# Editing an antibody Fv against a cation efflux protein

The target is a cation efflux protein cytoplasmic domain-containing protein from Microbacteriaceae, possibly a single domain of it: MTAGSEHRAHIEEALLDGARISRVISLDLGEADGELMVAAKVDLDPDLTMREVSFVLHQAKRRVQAAVAEVAVIYLEPDVYLDPNAATPSTSSIVTLSYD

The starting binder is an antibody Fv: VH: EVQLVQSGAEVKKPGSSVKVSCKASGGTFSDLNLSWVRQAPGQGLEWMGAILSIMSSINYAQKFQGRVTITADESTSTAYMELSSLRSEDTAVYYCAREDIWSGNLDYWGQGTLVTVSS VL: NFMLTQPHSVSESPGKTVTISCTRSSGYIFANYIQWYQQRPGSAPTTVIYENNQRPSGVPDRFSGSIDSSSNSASLTISGLKTEDEADYYCQSYDEKKEQFIFGGGTKLTVL

Structure prediction before any mutation:
């Protein structure tokens, strides 16, 4: 099913095209009646204010809609990426462990 | 209804600077995204930079980096564009234009400010 | 940045249809929305199409916009041409990575 994988690729590219979104943590697509529903978690700078997050997410939704006109519903959740390969923080890593 | 009113025409000598103002009236001057666009005689529109108040950031076109300074004074609802080291090719009409952050289009334009650079 | 390329001029007779193209040089035309502005001599530009194909209030429905992924271009189509449509037309997009507005070079429409 190449059409579904092409839409997914364009949606992911649209999300990442913004300078303020560093990665897509998760991306789920649903389809009903020829329309797409998008649910994604995106990694944003944690120092953004709520107003700045709202703007960044609004612009990202607009990019997704521009890239894939079939998208009718878009849910974007800001989140913090926790690298599964990074060392698990501990009391000692408050001082040392981030290198893992 | 929001209106953008710009300062009057100016005649400048090469090597000097010009500072054009753009005052928002008829509405509130809040989280405003405002672009500066110029147009040399007989030429197309050229984006110079923008203040993105909602992101507390200022972006400049690469061509103008180092010569243009964009500022705003929220208390007077006025934005400013200053272009330094003027040359004859900087002769143009300078526009300010407001971005509608929901649609992304430049939906309100100032009347334009003619800047003439001549010796 | 990418460039948006427009024909320098187009002309057509009253009552006919004209299409003005706007081709993106790199990346995809659909990576962001396309706006179209009309500028009459001595006046500031005004929006005739935003978000690829939407008309602001007061813009006649004979103005329409479209996107073509295969040619990597946007188009402004004006049907039922009137002499008042004689103007310069600019397409515009946004480079999200550079956070910059990009204008096309402009197209002079002559109605003969």
């Amino acid at each position: 099913m190449t059409a579904g994988s092409e839409h997914r690729a364009h949606i992911e590219e649209a999300l990442l095209d913004g300078a303020r979104i560093s990665r897509v943590i998760s991306l789920d697509l649903g389809e009903a009646d020829g329309e797409l529903m998008v649910a994604a978690k995106v990694d944003l700078d944690p120092d953004l204010t709520m107003r700045e997050v709202s703007f960044v997410l609004h612009q990202a939704k607009r990019r997704v809609q521009a890239a894939v006109a079939e998208v009718a519903v878009i849910y974007l959740e800001p989140d913090v990426y926790l690298d599964p390969n990074a060392a698990t923080p501990s009391t000692s890593s408050i001082v040392t462990l981030s290198y893992d | 209804e929001v209106q953008l009113v710009q300062s009057g025409a100016e005649v400048k000598k090469p090597g000097s600077s010009v500072k054009v103002s753009c005052k928002a009236s008829g509405g509130t001057f809040s989280d405003l995204n405002l672009s500066w666009v110029r147009q040399a005689p007989g030429q197309g529109l050229e984006w110079m930079g923008a203040i993105l108040s909602i992101m507390s950031s200022i972006n400049y076109a690469q061509k103008f980096q180092g010569r243009v300074t964009i500022t705003a004074d929220e208390s007077t609802s006025t934005a400013y564009m200053e272009l330094s080291s003027l040359r004859s090719e900087d002769t143009a009409v300078y526009y300010c234009a407001r971005e509608d952050i929901w649609s992304g289009n430049l939906d309100y334009w100032g009347q334009g400010t003619l800047v003439t650079v001549s010796s | 940045n990418f460039m948006l390329t427009q024909p320098h001029s187009v002309s057509e007779s009253p009552g006919k249809t004209v299409t003005i193209s706007c081709t993106r040089s790199s990346g995809y035309i659909f990576a962001n929305y396309i706006q179209w502005y009309q500028q009459r001599p001595g006046s500031a530009p005004t929006t005739v199409i935003y978000e690829n194909n939407q008309r602001p209030s007061g813009v006649p429905d004979r103005f329409s916009g479209s996107i073509d992924s295969s040619s990597n271009s946007a188009s402004l189509t004006i049907s039922g041409l009137k002499t008042e449509d004689e103007a310069d037309y600019y397409c515009q997009s946004y480079d999200e990575k550079k956070e910059q507005f990009i204008f096309g070079g402009g197209t002079k429409l002559t109605v003969l």

Numbering runs sequentially along each chain, not by an antibody scheme. Binder residues are marked VH or VL.

The target site is mostly helical. It takes in residues between H10 and D17, the loop from G18 to R20, the loop residue L48, and residues between R51 and A67. All structures and outcomes here come from computer prediction, not laboratory measurement. Each mutant is made from and compared with the reference, the best design so far, and its edit is carried forward only if it improves on that design.

## VL A31->I

What happens when alanine in CDR-L1 becomes isoleucine?

The mutant scores below the reference. Alanine only grazes target D17 and R63, and with isoleucine the complex cannot be modelled reliably. A branched side chain may fit poorly this close to the target.

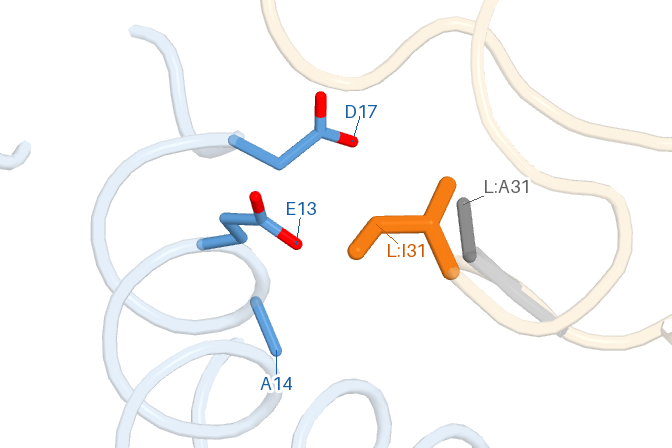
VL A31->I is shown near target E13, A14 and D17, with the old side chain gray, the new one orange and target residues blue. Throughout, dashed lines are the polar contacts of just the one model drawn; a bond that most other predictions lack is treated as absent in the text.

## VH S103->T

How does threonine fare in place of this CDR-H3 serine?

It is expected to reduce affinity. Serine has a backbone hydrogen bond with target R62, whereas threonine makes no consistent contact. The extra methyl group may shift the loop out of bonding position.

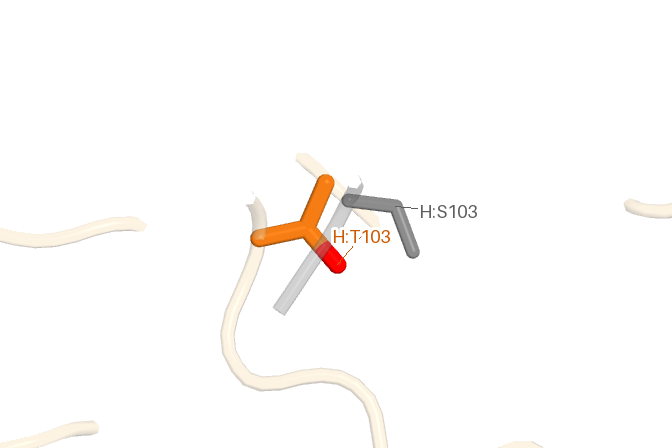
VH S103->T is shown with the old binder laid onto the new pose.

## VL Y33->E

What follows from exchanging a CDR-L1 tyrosine for glutamate?

The result is a predicted loss. Tyrosine rests against target R62 and A66, while glutamate forms a salt bridge with R62 alone. The charge pair apparently does not make up for the ring's broad surface.

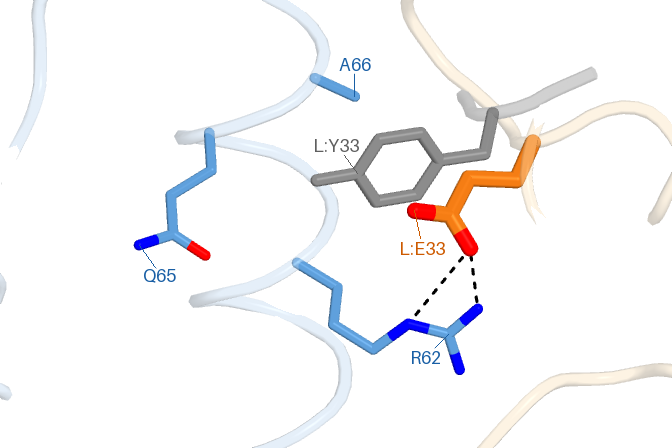
VL Y33->E appears beside target R62, Q65 and A66.

## VH M55->N

What does asparagine do in place of methionine in CDR-H2?

This mutant is predicted to bind far worse. Methionine nestles among target R20, E52, F55 and V56, and asparagine leaves the binder without a dependable placement. A shorter, polar side chain probably cannot cover this partly hydrophobic patch.

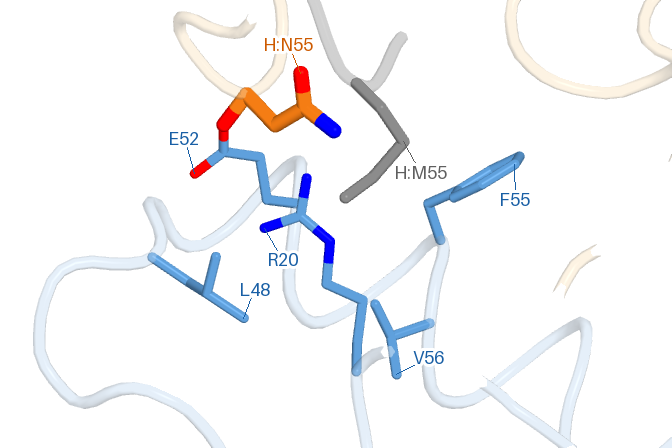
VH M55->N is drawn with target R20, L48, E52, F55 and V56.

## VL E99->R

How does reversing this CDR-L3 charge affect the prediction?

It brings a large predicted loss. Glutamate lies against target A19 and forms a salt bridge with target R20. The mutant yields no trustworthy complex, plausibly because two positive charges now face each other.

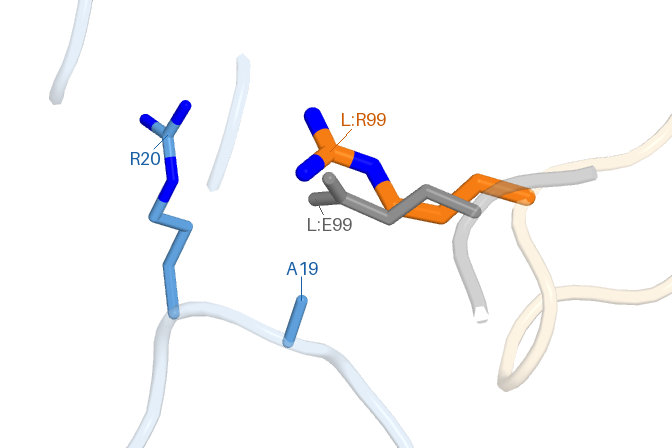
VL E99->R is shown with target A19 and R20.

## VL F30->M

What comes of replacing a CDR-L1 phenylalanine with methionine?

The mutant scores about level with the reference, which stays in place. Phenylalanine touches target H10 and A67 and shares a main-chain hydrogen bond with the latter. With methionine the binder shifts: this position makes a backbone hydrogen bond with target R62, and VL E99 gains packing against target R20. The new contacts may offset those lost.

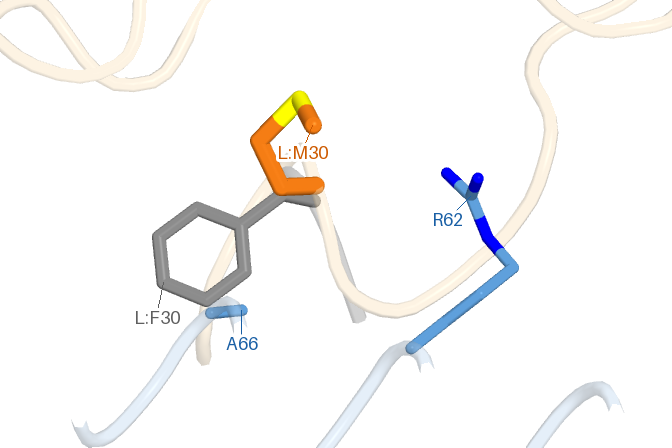
VL F30->M appears near target R62 and A66, with the old binder laid onto the new pose.

## VL K98->N

How does the design respond when this CDR-L3 lysine becomes asparagine?

It underperforms in silico. Neither residue holds a stable contact with the target, so the contacts do not explain the result.

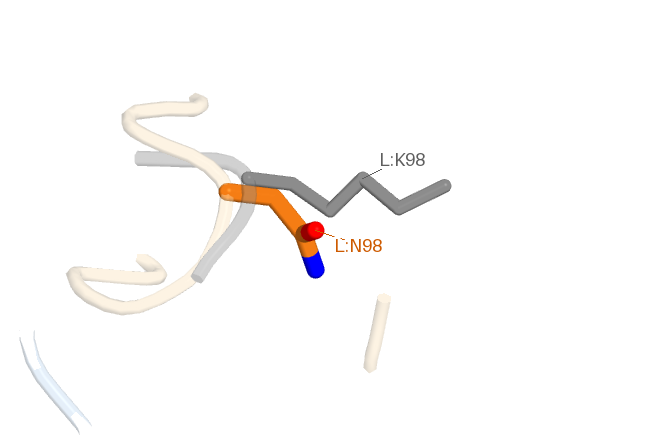
VL K98->N is shown in close-up.

## VL Y33->H

How does histidine compare with the CDR-L1 tyrosine?

The histidine mutant is predicted to bind worse. Tyrosine covers target R62 and A66, but with histidine the binder's position is uncertain. Together with the glutamate result, this suggests that a large ring suits the spot better than a smaller, more polar group.

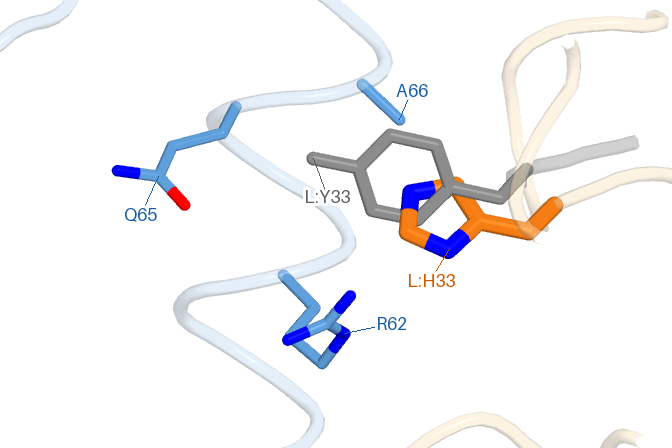
VL Y33->H is drawn beside target R62, Q65 and A66.

## VL A31->V

What is the effect of valine in place of the CDR-L1 alanine?

It is expected to reduce affinity sharply. Alanine's light touch on target D17 and R63 gives way to an unreliable model. Both valine and isoleucine branch next to the backbone, which may be the difficulty. Size alone cannot explain it, since the smaller valine fares worse.

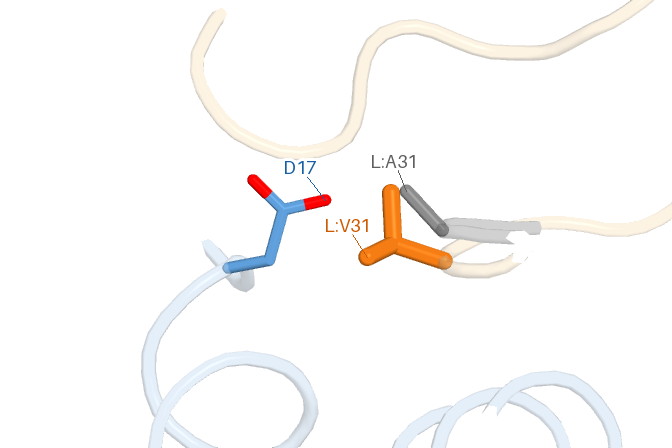
VL A31->V is shown next to target D17.

## VH W102->Y

What happens when tryptophan in CDR-H3 becomes tyrosine?

The mutant outperforms the reference in silico and replaces it. Tryptophan leans on target H58 and has backbone hydrogen bonds with target H58 and R62, while tyrosine keeps only the packing. Elsewhere, salt bridges form between VH E99 and target R62 and between VL K97 and target D17, and VL Y33 reaches target Q65. The smaller ring may let the surrounding loops settle more favorably. VH Y102 is carried forward.

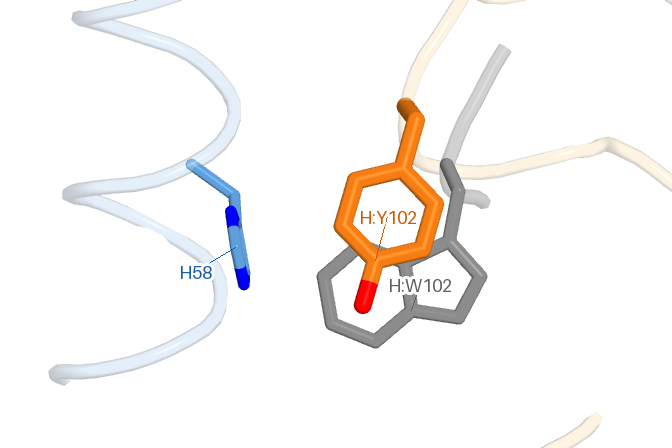
VH W102->Y appears with target H58.

## VH S30->M

How does methionine fare in place of this CDR-H1 serine?

Predicted binding is essentially unchanged, and the edit is not kept. Serine has a backbone hydrogen bond with target R51, which methionine merely brushes. VL K97 also trades its salt bridge with target D17 for packing. Neither polar contact seems decisive in this setting.

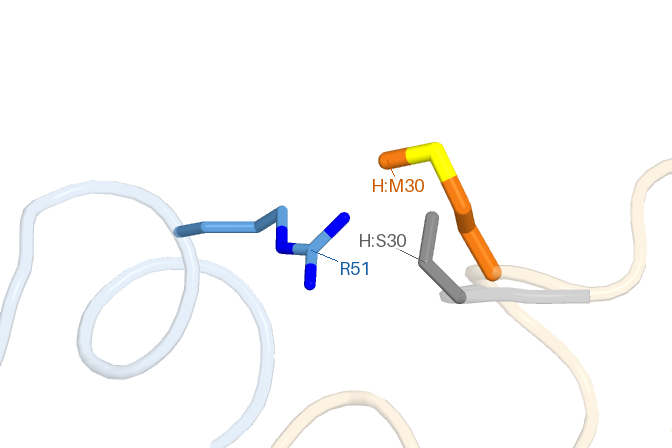
VH S30->M is drawn near target R51.

## VH Y102->F

What does removing the hydroxyl from this CDR-H3 tyrosine do?

The mutant scores far below the reference. Tyrosine sits against target H58, whereas phenylalanine gives no convincing bound arrangement. Tyrosine and tryptophan both carry a polar group that phenylalanine lacks, so polarity may matter, although the contacts show no specific partner for the hydroxyl.

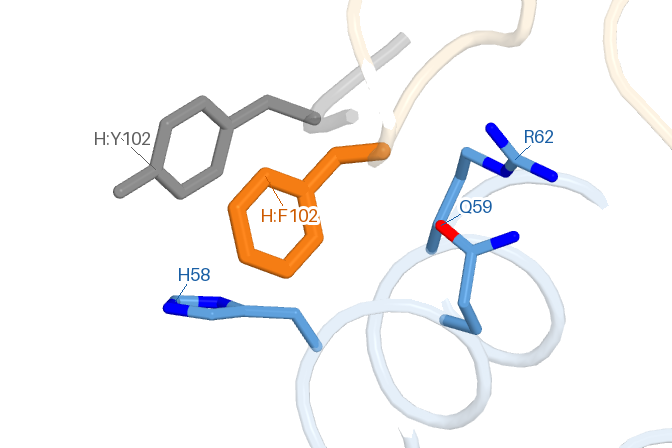
VH Y102->F is shown near target H58, Q59 and R62, with the mutant laid onto the earlier design's pose.

## VH I101->F

What results from changing the CDR-H3 isoleucine to phenylalanine?

The edit gives a predicted loss. Isoleucine contacts target F55, and phenylalanine keeps that contact while adding packing and a backbone hydrogen bond with target H58. VH Y102 also gains a backbone hydrogen bond with that histidine, but the salt bridge from VL K97 to target D17 gives way to packing. That bridge also disappears with VH S30->M at no clear cost, so the contacts leave this loss unexplained.

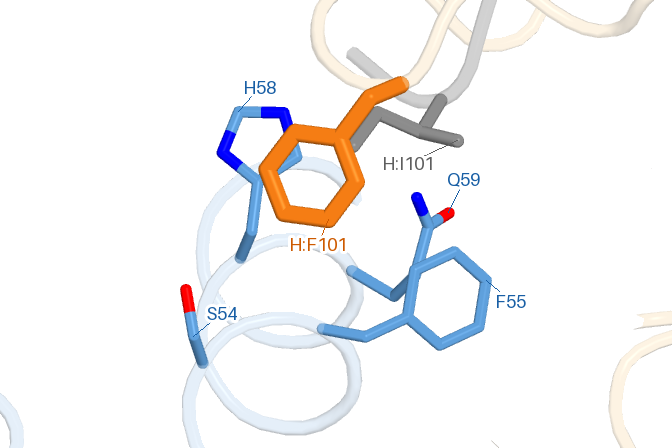
VH I101->F appears with target S54, F55, H58 and Q59.

## VH I54->K

How does lysine compare with isoleucine in CDR-H2?

It underperforms by a wide margin in silico. Isoleucine presses against target R51 and F55, and the lysine mutant cannot be placed with confidence. A positive charge is probably unwelcome beside an arginine and on a hydrophobic surface.

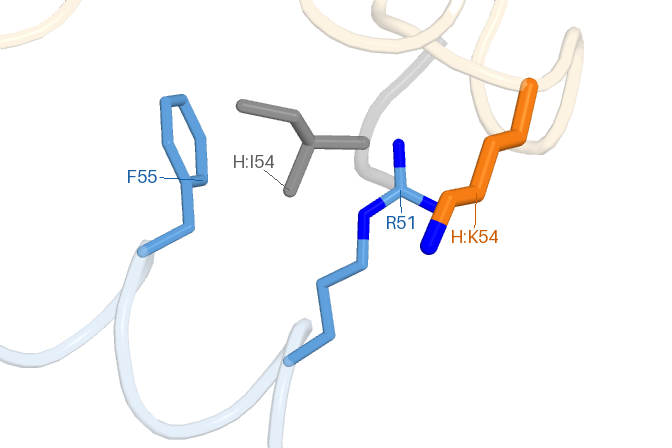
VH I54->K is shown near target R51 and F55, with the mutant laid onto the earlier design's pose.

## VL E96->S

What follows when this CDR-L3 glutamate becomes serine?

The edit is expected to enhance affinity greatly, and the mutant becomes the reference. Glutamate lies against target D17 and R63 and forms salt bridges with target R62 and R63. Serine gives up those bridges, stays against target D17 and adds a main-chain hydrogen bond with target A19.

Other contacts rearrange too. VH Y102 gains backbone hydrogen bonds with target H58 and R62, and VL E51 replaces VH E99 as a salt-bridge partner of target R62. VH I54 loses its packing with target R51, and VL K97 its salt bridge with target D17. A small, neutral residue may relieve repulsion from that aspartate and let CDR-L3 approach the target loop.

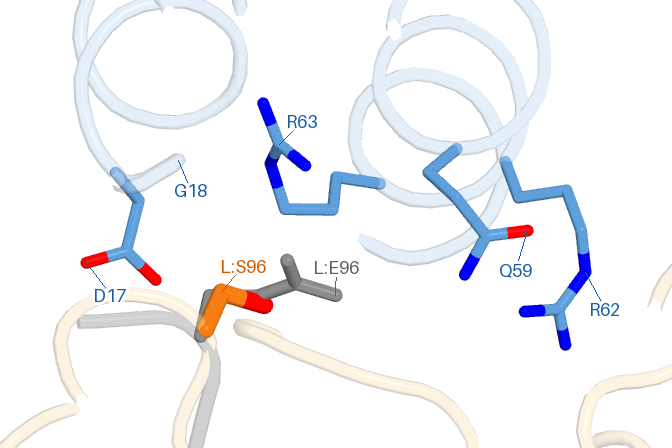
VL E96->S is drawn with target D17, G18, Q59, R62 and R63.

## The resulting design

The best design overall carries VH W102->Y and VL E96->S and is predicted to bind far better than the start, with a confidently modelled interface: VH: EVQLVQSGAEVKKPGSSVKVSCKASGGTFSDLNLSWVRQAPGQGLEWMGAILSIMSSINYAQKFQGRVTITADESTSTAYMELSSLRSEDTAVYYCAREDIYSGNLDYWGQGTLVTVSS VL: NFMLTQPHSVSESPGKTVTISCTRSSGYIFANYIQWYQQRPGSAPTTVIYENNQRPSGVPDRFSGSIDSSSNSASLTISGLKTEDEADYYCQSYDSKKEQFIFGGGTKLTVL

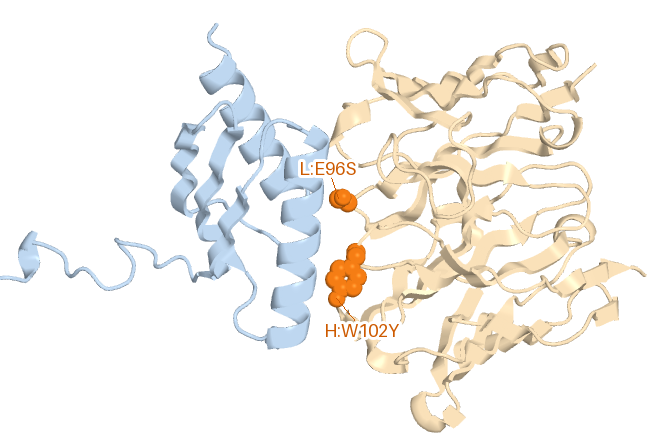
The whole final complex shows the target in pale blue, the binder in pale orange and the side chains that differ from the start as orange spheres.

## What this target wants from a binder

Around target F55, the predictions favor nonpolar, non-aromatic side chains: VH I54, M55 and I101. Beside target H58, they favor tyrosine at VH position 102 over tryptophan, and strongly over phenylalanine. Target R62 is met by backbone hydrogen bonds with VH Y102 and S103, the ring of VL Y33 and the charge of VL E51.

Near target D17 to R20, the models prefer small residues at VL A31 and S96 and an acid at VL E99. VL K97 and VH S57 add hydrogen bonds there, and VH D31 pairs with target R51, though no mutant tests these positions. VH S30 and VL F30 each tolerate methionine without a predicted gain.

The predictions argue most strongly against lysine at VH I54, asparagine at VH M55, phenylalanine at VH Y102, arginine at VL E99 and valine at VL A31. They also disfavor isoleucine at VL A31, smaller polar replacements for VL Y33, asparagine at VL K98, phenylalanine at VH I101 and threonine at VH S103. Overall, they appear to favor close fit and well-placed charges over simply adding contacts or salt bridges.